Student: The target is desulfoferrodoxin from Eubacteriales: MMSESRFYICEKCGNVVGMIHDAGVPLKCCGTEMKHLAPQSCDESYEKHIPIVNYDGERVRVSVGNILHPMTDKHNISWIYLQTDRGGQRKCLEQGGKPVATFSLIDEKPLSVYAFCSNHGIWKTDVN

The starting nanobody, numbered sequentially like the target, is: EVQLVESGGGLVQAGGSLRLSCVASGIGFDLFYAAWYRQPPGNERDWVATINPVFTNYADSVKGRFTVSRDNAKNTLYLQMNSLEPEDTATYYCWDLFEDIWGQGTLVTVSS

Predicted complex (target, then binder):
């Protein structure tokens, strides 16, 4: 079974990393242990940050938020990550664009989608 | 080439109903996140309703009267308009988020 991707953040400098292989040693940045970015479960922000997902057998299309999420310098969706049964794809989003991404799949099944908000953490939708 | 084509517009009496269709066509083009807009005579294009797999949303002026829906097998977006008022007179357009394209519009005229 493919391990789910885990992301970590340094609360001092803001570095975000994804763990490719976990050897069991804590990650450190700026002299301290990095914090696990756990997907948010706060109901108040759920509609604004939910990755809305369409999978048609060849492509996964994602938009973030019931009303499309802001994409400004100070408040944006910075990247969208697709976890598959064989790996993952990450697409960085540009300011002023739309909070959307499209992923093409070859010989892999989508499992989940993550979206990272510059202000409100990481959000996840499982692909059924 | 991808395109959206609206149909179903026409003249209707106030209080009546009308169902608009928007057919999406083109290789690899499937509706996902789409919307209806309308442009009243002499005015700007106004948002009416949005549909995606999780939510539907409506402008306050049409809530309870209009219903947006989708038929995936026909790749078609619908707008059911009930209890029509003269203020609903407009050219109605559909829009797709991912292709960022508009249809040519269908005219709805509501007479008193």
């Amino acid at each position: 079974m493919m391990s789910e991707s885990r992301f970590y953040i340094c609360e001092k400098c803001g570095n975000v990393v994804g763990m490719i292989h976990d050897a069991g040693v804590p990650l450190k940045c700026c002299g301290t242990e990095m914090k696990h970015l756990a997907p948010q479960s706060c109901d108040e922000s759920y509609e604004k940050h939910i990755p809305i997902v369409n999978y048609d057998g060849e492509r996964v299309r994602v938009s973030v938020g019931n009303i499309l999420h802001p994409m400004t310098d100070k408040h944006n969706i910075s990247w969208i990550y697709l976890q598959t049964d064989r790996g993952g794809q990450r697409k960085c989003l540009e300011q002023g664009g739309k909070p959307v991404a499209t992923f093409s799949l070859i010989d892999e099944k989508p499992l989940s989608v993550y979206a990272f908000c510059s202000n409100h953490g990481i959000w996840k939708t499982d692909v059924n | 080439e991808v395109q959206l084509v609206e149909s179903g517009g026409g003249l209707v009496q106030a209080g009546g109903s009308l169902r608009l269709s928007c057919v999406a066509s083109g290789i690899g083009f499937d509706l996902f996140y789409a919307a209806w807009y309308r442009q009243p005579p002499g005015n700007e294009r106004d948002w009416v309703a949005t549909i995606n797999p999780v939510f539907t949303n409506y402008a306050d002026s049409v809530k309870g009267r209009f219903t947006v829906s989708r038929d995936n097998a026909k790749n078609t977006l619908y707008l059911q308009m009930n209890s029509l008022e003269p203020e609903d007179t407009a050219t109605y357009y559909c829009w797709d988020l991912f292709e960022d394209i508009w249809g040519q519009g269908t005219l709805v005229t509501v007479s008193s």

Tutor: All the structures and binding outcomes we discuss are computed, not measured.

Student: Binder Asn57, in CDR2, hydrogen-bonds to target Asn66. How would you characterise the effect of Asn57→Asp?

Tutor: Predicted binding is essentially unaltered, so the starting design remains the running best. Asp57 only grazes target Asn66 and Ile67, which suggests the lost hydrogen bond contributes little here.

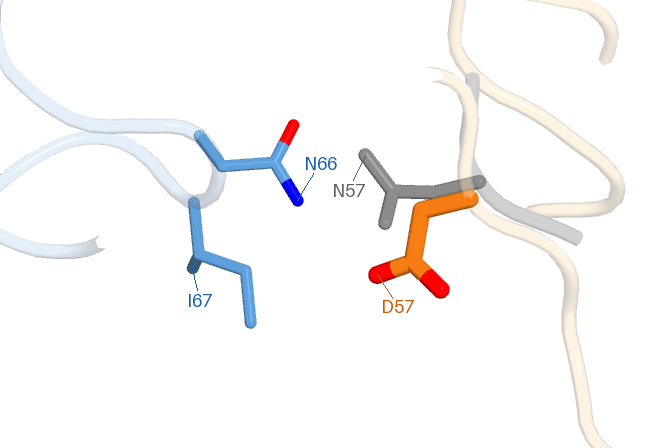
Asn57→Asp beside target Asn66 and Ile67, with the old side chain gray, the new one orange and target residues blue. Each close-up shows one of several predicted models, with close polar atoms joined by dashes; the discussion ignores those that don't recur across predictions.

Student: In the binder's CDR2, Pro53 rests against target Ile52, while Asn57 bonds to target Asn66. Does Pro53→Val with Asn57→His bind more tightly than the running best?

Tutor: No, far less tightly in the prediction, and the variant has no reliable placement. Losing proline may loosen the loop, or histidine may fit poorly; the pair doesn't separate these.

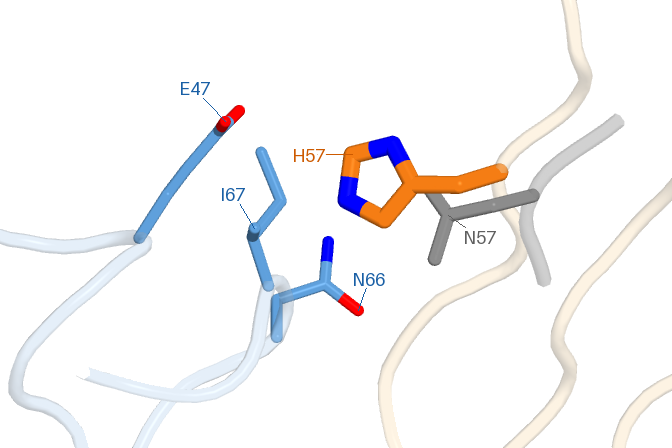
Asn57→His with target Glu47, Asn66 and Ile67.

Student: Binder Tyr33, in CDR1, bonds to the target's Asn66 backbone and touches its Leu68. Binder Val54 meets target Ile52, and Leu97, in CDR3, meets target Leu68, Lys98 and Val100. Do Tyr33→His, Val54→Met and Leu97→Ala improve recognition?

Tutor: Yes, predicted recognition improves, and this becomes the running best. His33 keeps the backbone bond and adds one to target Ser63. Met54 spans target Ile50 and Ile52, while Ala97 retains only Leu68. Binder Asn52 also gains a bond to target Asn66, and binder Phe98 reaches target Ala101. Smaller residues at 33 and 97 may let the loops settle while methionine covers more hydrophobic surface, but no mutation can be credited alone.

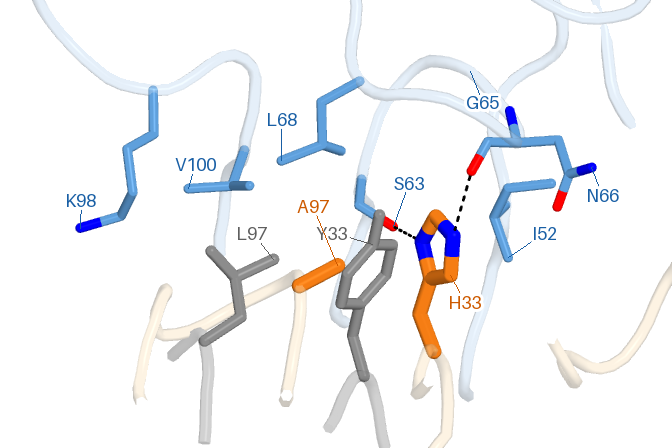
Tyr33→His and Leu97→Ala with target Ser63, Asn66, Leu68, Lys98 and Val100.

Student: Binder Phe32 lies against target Ile52, Asn54 and Arg61, and binder Pro53 now just brushes target Ile52 and Val53. Do Phe32→Met and Pro53→Arg make the binder stick better?

Tutor: No, they make predicted binding much worse. Met32 keeps only target Asn54. Arg53 touches that residue too and bonds to the target's Val53 backbone. That new bond probably cannot offset losing the aromatic ring, the proline's rigidity, or both.

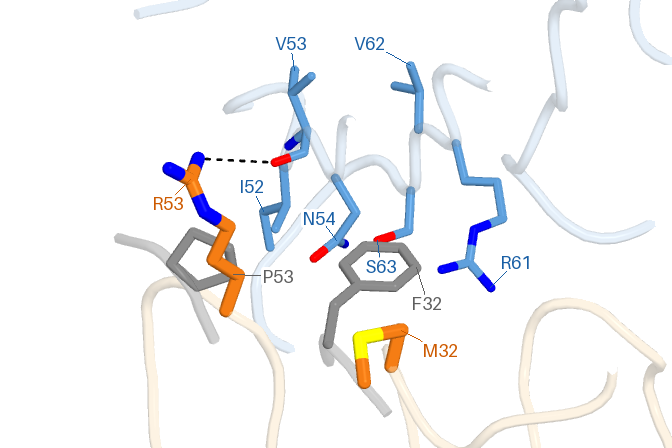
Phe32→Met and Pro53→Arg with target Ile52, Val53, Asn54 and Arg61.

Student: Binder His33 hydrogen-bonds to target Ser63 and the Asn66 backbone. Tighter or looser after His33→Leu?

Tutor: Looser, by prediction. Leu33 touches target Ser63, but its side chain cannot hydrogen-bond. Binder Phe32 gains target Val62 and Ser63, while binder Ala97 and Phe98 lose contacts. This spot seems to want a polar partner.

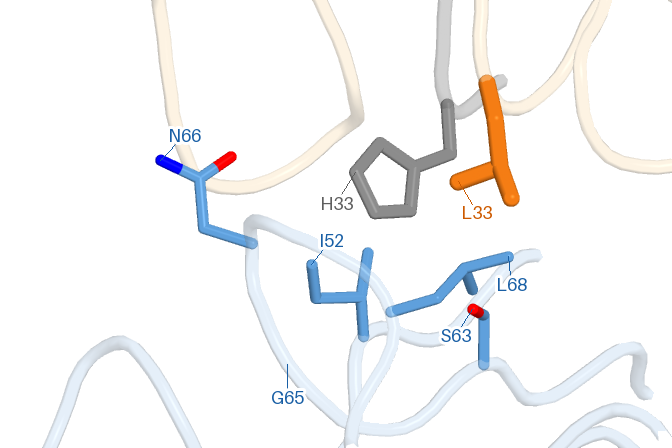
His33→Leu with target Ser63, Gly65, Asn66 and Leu68.

Student: Binder His33 has those same bonds, and binder Asp100, in CDR3, lies against target Lys98. Briefly, how do His33→Tyr and Asp100→Glu change binding?

Tutor: They severely erode predicted binding, leaving the docking uncertain. Glutamate preserves the charge, so the bulkier tyrosine is the likelier cause, though this pair cannot establish that.

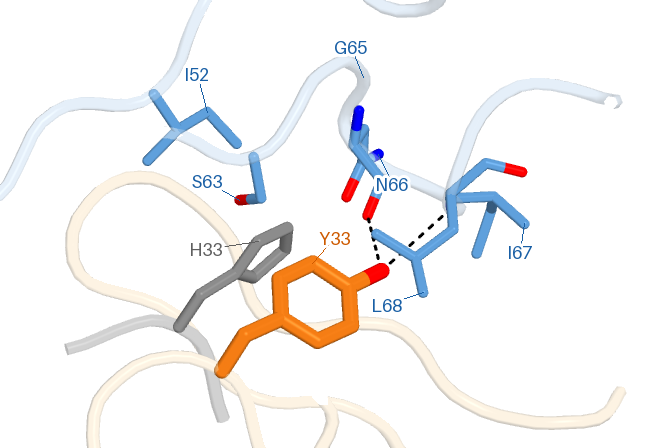
His33→Tyr with target Ser63, Asn66, Ile67 and Leu68.

Student: What is the effect of His33→Ser, again replacing the binder's link to target Ser63 and Asn66?

Tutor: Very unfavourable in the model, with no dependable binding position. Polarity alone seems insufficient: serine is probably too short to bridge both partners.

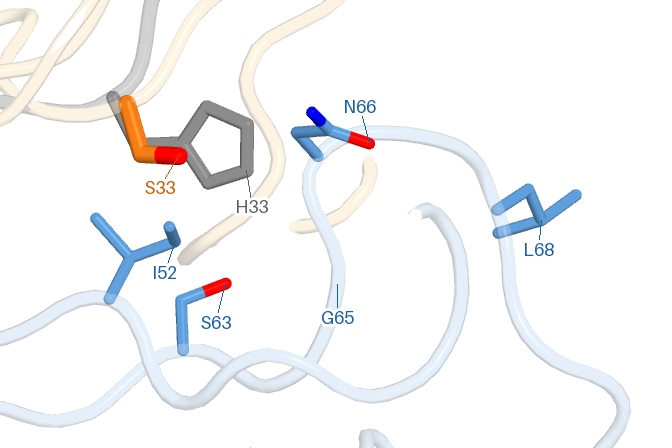
His33→Ser with target Ser63, Gly65, Asn66 and Leu68.

Student: Does His33→Tyr alone, at that same link to target Ser63 and Asn66, bind more tightly than the running best?

Tutor: No, it is predicted to bind far less tightly and has no convincing fit, so tyrosine does harm without Glu100. Yet the starting design accommodates Tyr33. Its suitability apparently depends on binder positions 54 and 97, and with Met54 and Ala97, histidine's size and bonding seem to fit best.

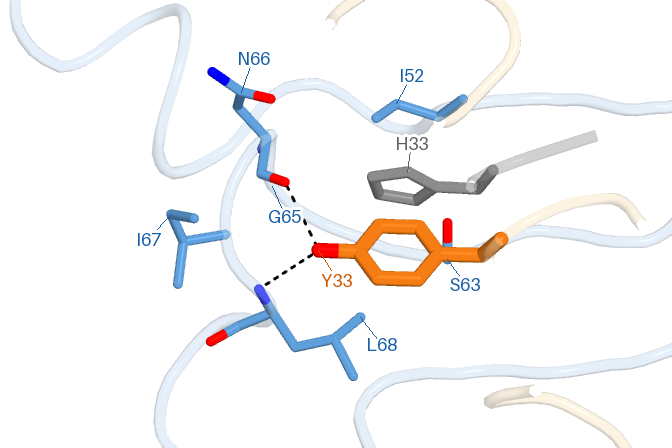
His33→Tyr with target Ile52, Ser63, Asn66 and Leu68.

Student: Binder Gly28 bonds through its backbone to target Arg59 and Arg61. Binder Phe32 touches target Ile52, Asn54 and Arg61, and binder Phe98 covers target Arg61, Val62, Val100 and Ala101. Do Gly28→Ser, Phe32→Leu and Phe98→Asn improve recognition?

Tutor: No, predicted recognition worsens greatly, and no trustworthy complex emerges. Removing both rings plausibly strips much of the cover from the target's strands, though Ser28 may contribute.

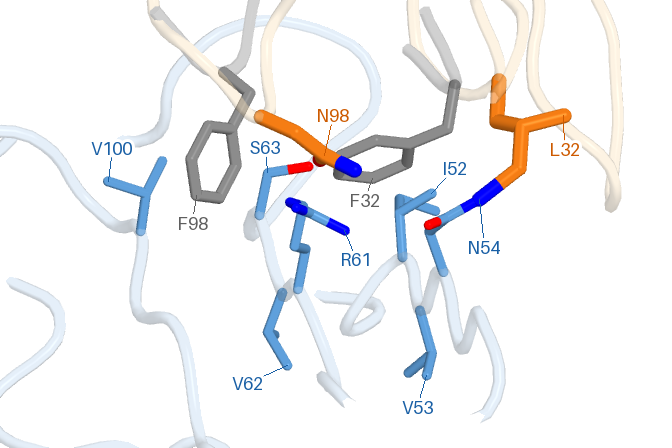
Phe98→Asn and Phe32→Leu with target Ile52, Asn54, Arg61, Val62 and Val100.

Student: Binder Gly28 has those backbone bonds, Phe29 skims target Arg61, and binder Asn52 touches target Ile52 and bonds to Asn66. Would Gly28→Asp, Phe29→Tyr and Asn52→Ser help it stick?

Tutor: No, modelled binding gets worse. Asp28 forms a salt bridge with target Arg61, and Tyr29 leans on that arginine. However, binder Ser52 and Asn57 both lack their bonds to target Asn66, and binder Phe55 leaves target Glu47. Weakening CDR2's hold may outweigh the gains elsewhere.

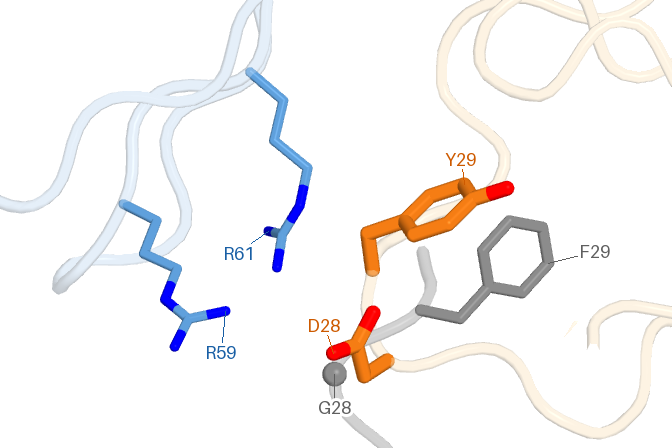
Gly28→Asp and Phe29→Tyr with target Arg59 and Arg61.

Student: Binder His33 and Asn52 both bond to target Asn66, and binder Phe98 covers the patch around target Val100. Tighter or looser after His33→Leu, Asn52→Val and Phe98→Gln?

Tutor: Much looser, the model predicts, with no settled arrangement. Leu33 alone costs less, so the other mutations probably add harm by removing another hydrogen-bonding group and putting an amide against hydrophobic surface.

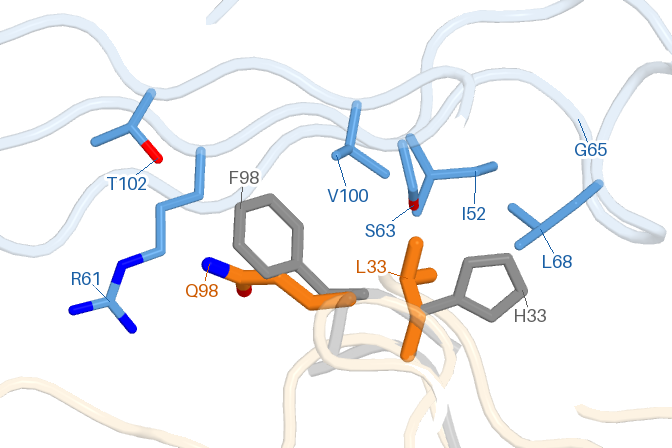
Phe98→Gln and His33→Leu, laid onto the earlier design's pose, with target Arg61, Ser63, Leu68 and Val100.

Student: Binder Ala34, in CDR1, has no steady contact with the target. How does Ala34→Met change binding?

Tutor: It boosts predicted binding and joins the running best. Met34 has no steady target contact either, but binder Phe32 now also reaches target Val62 and Ser63. Methionine may fill space within the nanobody and support CDR1, an indirect effect that the contacts cannot confirm.

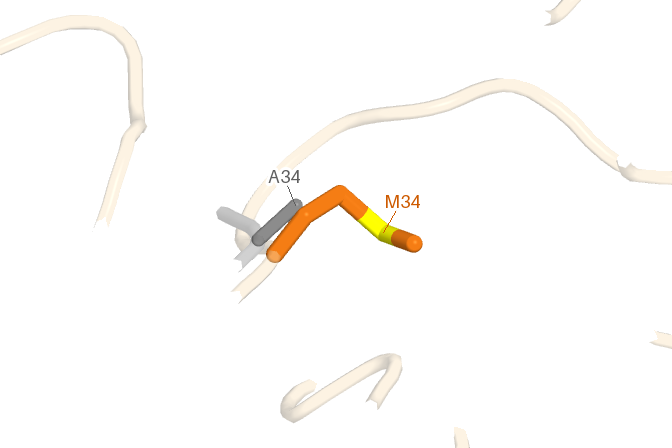
Ala34→Met, with no target residue close enough to be drawn.

Student: Binder Phe55, in CDR2, sits against target Ile50, Ile52 and Asn66. How would you characterise Phe55→Tyr?

Tutor: Unfavourable: predicted binding suffers. Tyr55 gains a hydrogen bond to target Tyr46 but loses Ile50. Accommodating the hydroxyl probably shifts the ring off hydrophobic surface that matters more than the bond.

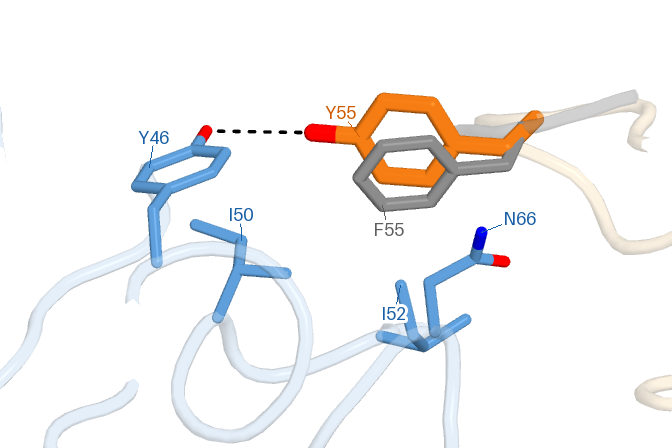
Phe55→Tyr with target Tyr46, Ile50, Ile52 and Asn66.

Student: Binder Phe32 now spans target Ile52 to Asn54 and Arg61 to Ser63, while binder Ala97 hardly reaches target Leu68. Does Phe32→Ala with Ala97→Ser bind more tightly than the running best?

Tutor: No, far less tightly by prediction, and its position on the target is unresolved. Alanine cannot fill the ring's space, making it the likelier cause, although Ser97 isn't tested separately.

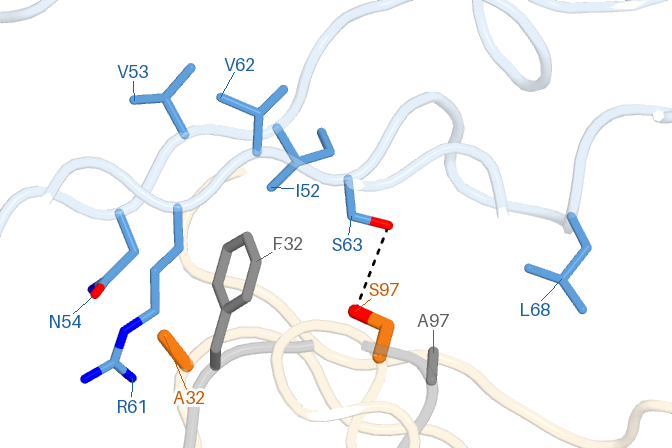
Phe32→Ala and Ala97→Ser with target Ile52, Asn54, Arg61, Ser63 and Leu68.

Student: Binder Gly28 grazes target Arg59, binder Asn52 touches target Ile52 and bonds to Asn66, and binder Trp95 meets target Leu68. Do Gly28→Glu, Asn52→Leu and Trp95→Leu improve recognition?

Tutor: No, computed recognition is far worse, without a credible docking. Leucine cannot make asparagine's side-chain bond or match tryptophan's breadth, and replacing glycine may strain CDR1. Any of these could matter.

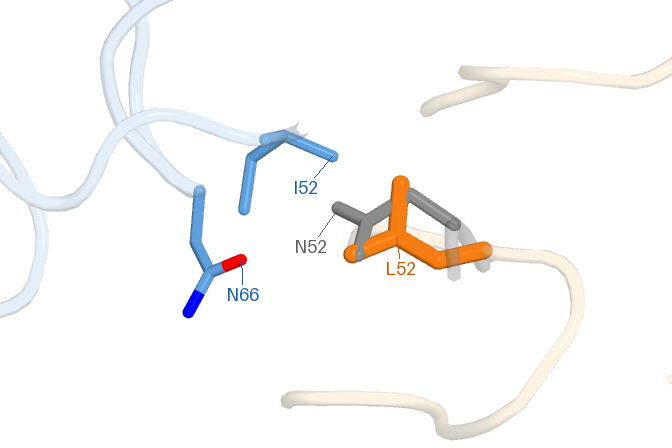
Asn52→Leu with target Ile52 and Asn66.

Student: Binder Asp30 makes a backbone bond to target Arg61, and binder Asn57 bonds to target Asn66. Do Asp30→Gln and Asn57→Asp make the binder stick better?

Tutor: Yes, predicted binding improves, and both enter the running best. Gln30 keeps the backbone bond, while Asp57 loses its bond and sits near the like-charged target Glu47. In the starting design, Asp30 lies near target Asp56, so glutamine may relieve repulsion. Asp57's earlier neutral result also points to Gln30, but that comes from a different background.

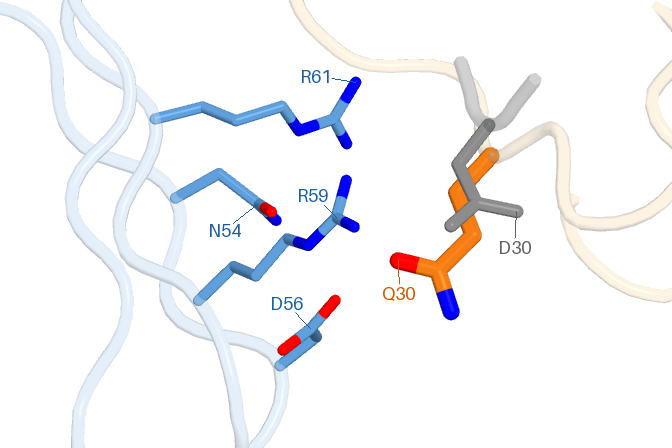
Asp30→Gln with target Asn54, Asp56, Arg59 and Arg61.

Student: Binder Ala97 touches target Leu68, and binder Phe98 covers target Arg61, Val62, Val100 and Ala101. Tighter or looser after Ala97→Ile and Phe98→Met?

Tutor: Looser, in the prediction. Ile97 still touches only target Leu68, which binder Trp95 now loses, and Met98 gives up target Val62 and Ala101. Isoleucine may crowd its neighbours, and a flexible chain may cover this patch less well than a ring.

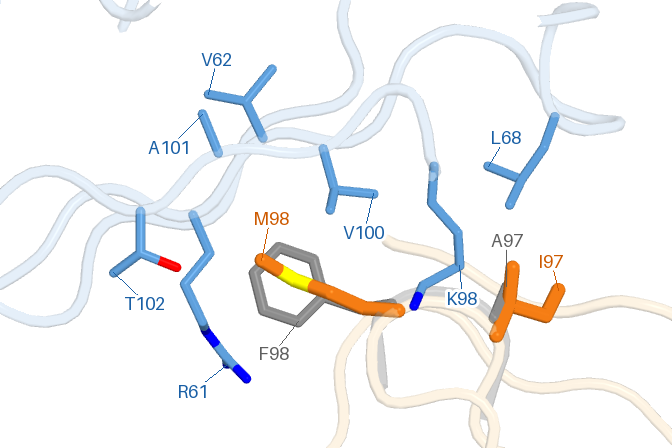
Phe98→Met and Ala97→Ile with target Arg61, Val62, Leu68, Val100 and Ala101.

Student: Binder Phe32 spans the target's Ile52 and Arg61 strands, Asp57 is near target Glu47, and Trp95 touches target Leu68. How do Phe32→Tyr, Asp57→Asn and Trp95→Tyr change binding?

Tutor: They sharply erode predicted binding. Tyr32 hydrogen-bonds to target Ser63 but loses Val53 and Val62. Asn57 regains its bond to target Asn66, while Tyr95 leaves target Leu68 and only brushes Lys98. Added hydrogen bonds seem not to repay lost hydrophobic contact, though the blame cannot be divided.

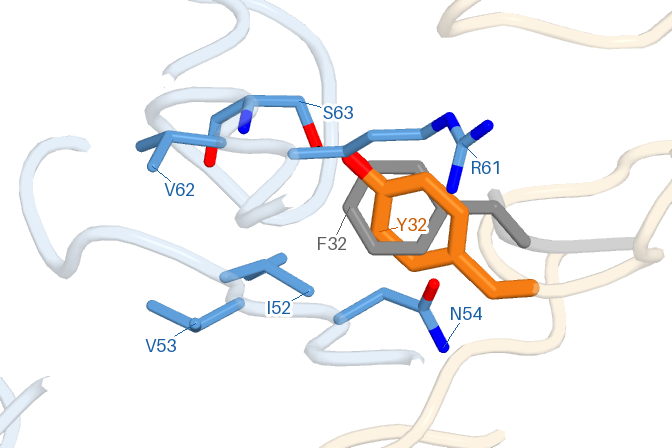
Phe32→Tyr with target Ile52, Val53, Asn54, Arg61, Val62 and Ser63.

Student: Which design is best overall?

Tutor: The one carrying Asp30→Gln, Tyr33→His, Ala34→Met, Val54→Met, Asn57→Asp and Leu97→Ala. It is predicted to bind far better than the start, with moderate confidence in its interface: EVQLVESGGGLVQAGGSLRLSCVASGIGFQLFHMAWYRQPPGNERDWVATINPMFTDYADSVKGRFTVSRDNAKNTLYLQMNSLEPEDTATYYCWDAFEDIWGQGTLVTVSS

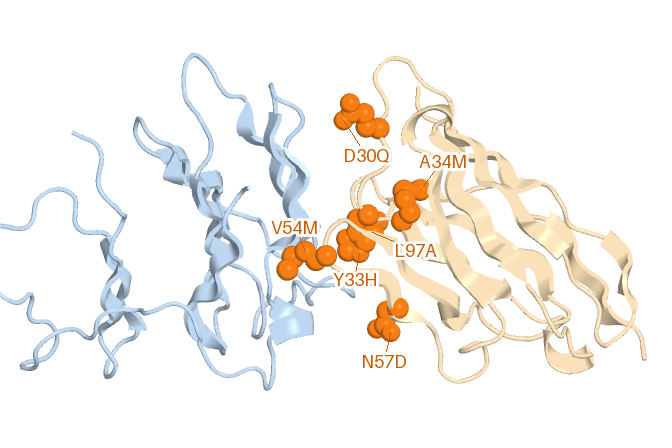
The whole final complex, with the target pale blue, the binder pale orange and side chains that differ from the start as orange spheres.

Student: What does this target want from a binder?

Tutor: The predictions favor hydrophobic cover: binder Phe32 across the target's Ile52 and Arg61 strands, Phe98 over target Val62, Val100 and Ala101, and Met54 and Phe55 on target Ile50 and Ile52. Binder Trp95 and a small Ala97 meet target Leu68. Between these patches, they favor binder His33 bonding to target Ser63 and Asn66, with binder Asn52 also engaging Asn66. Behind the interface, binder Met34 helps and Pro53 seems worth keeping; at the edge, neutral Gln30 looks suitable and Asp57 is tolerated.

They disfavor leucine, serine or tyrosine at binder position 33 in this setting, and trading hydrophobic fit for a new hydrogen bond, as Tyr55 does. Replacing binder Phe32, Asn52, Trp95 or Phe98 also looks risky, although that evidence comes only from combined mutations.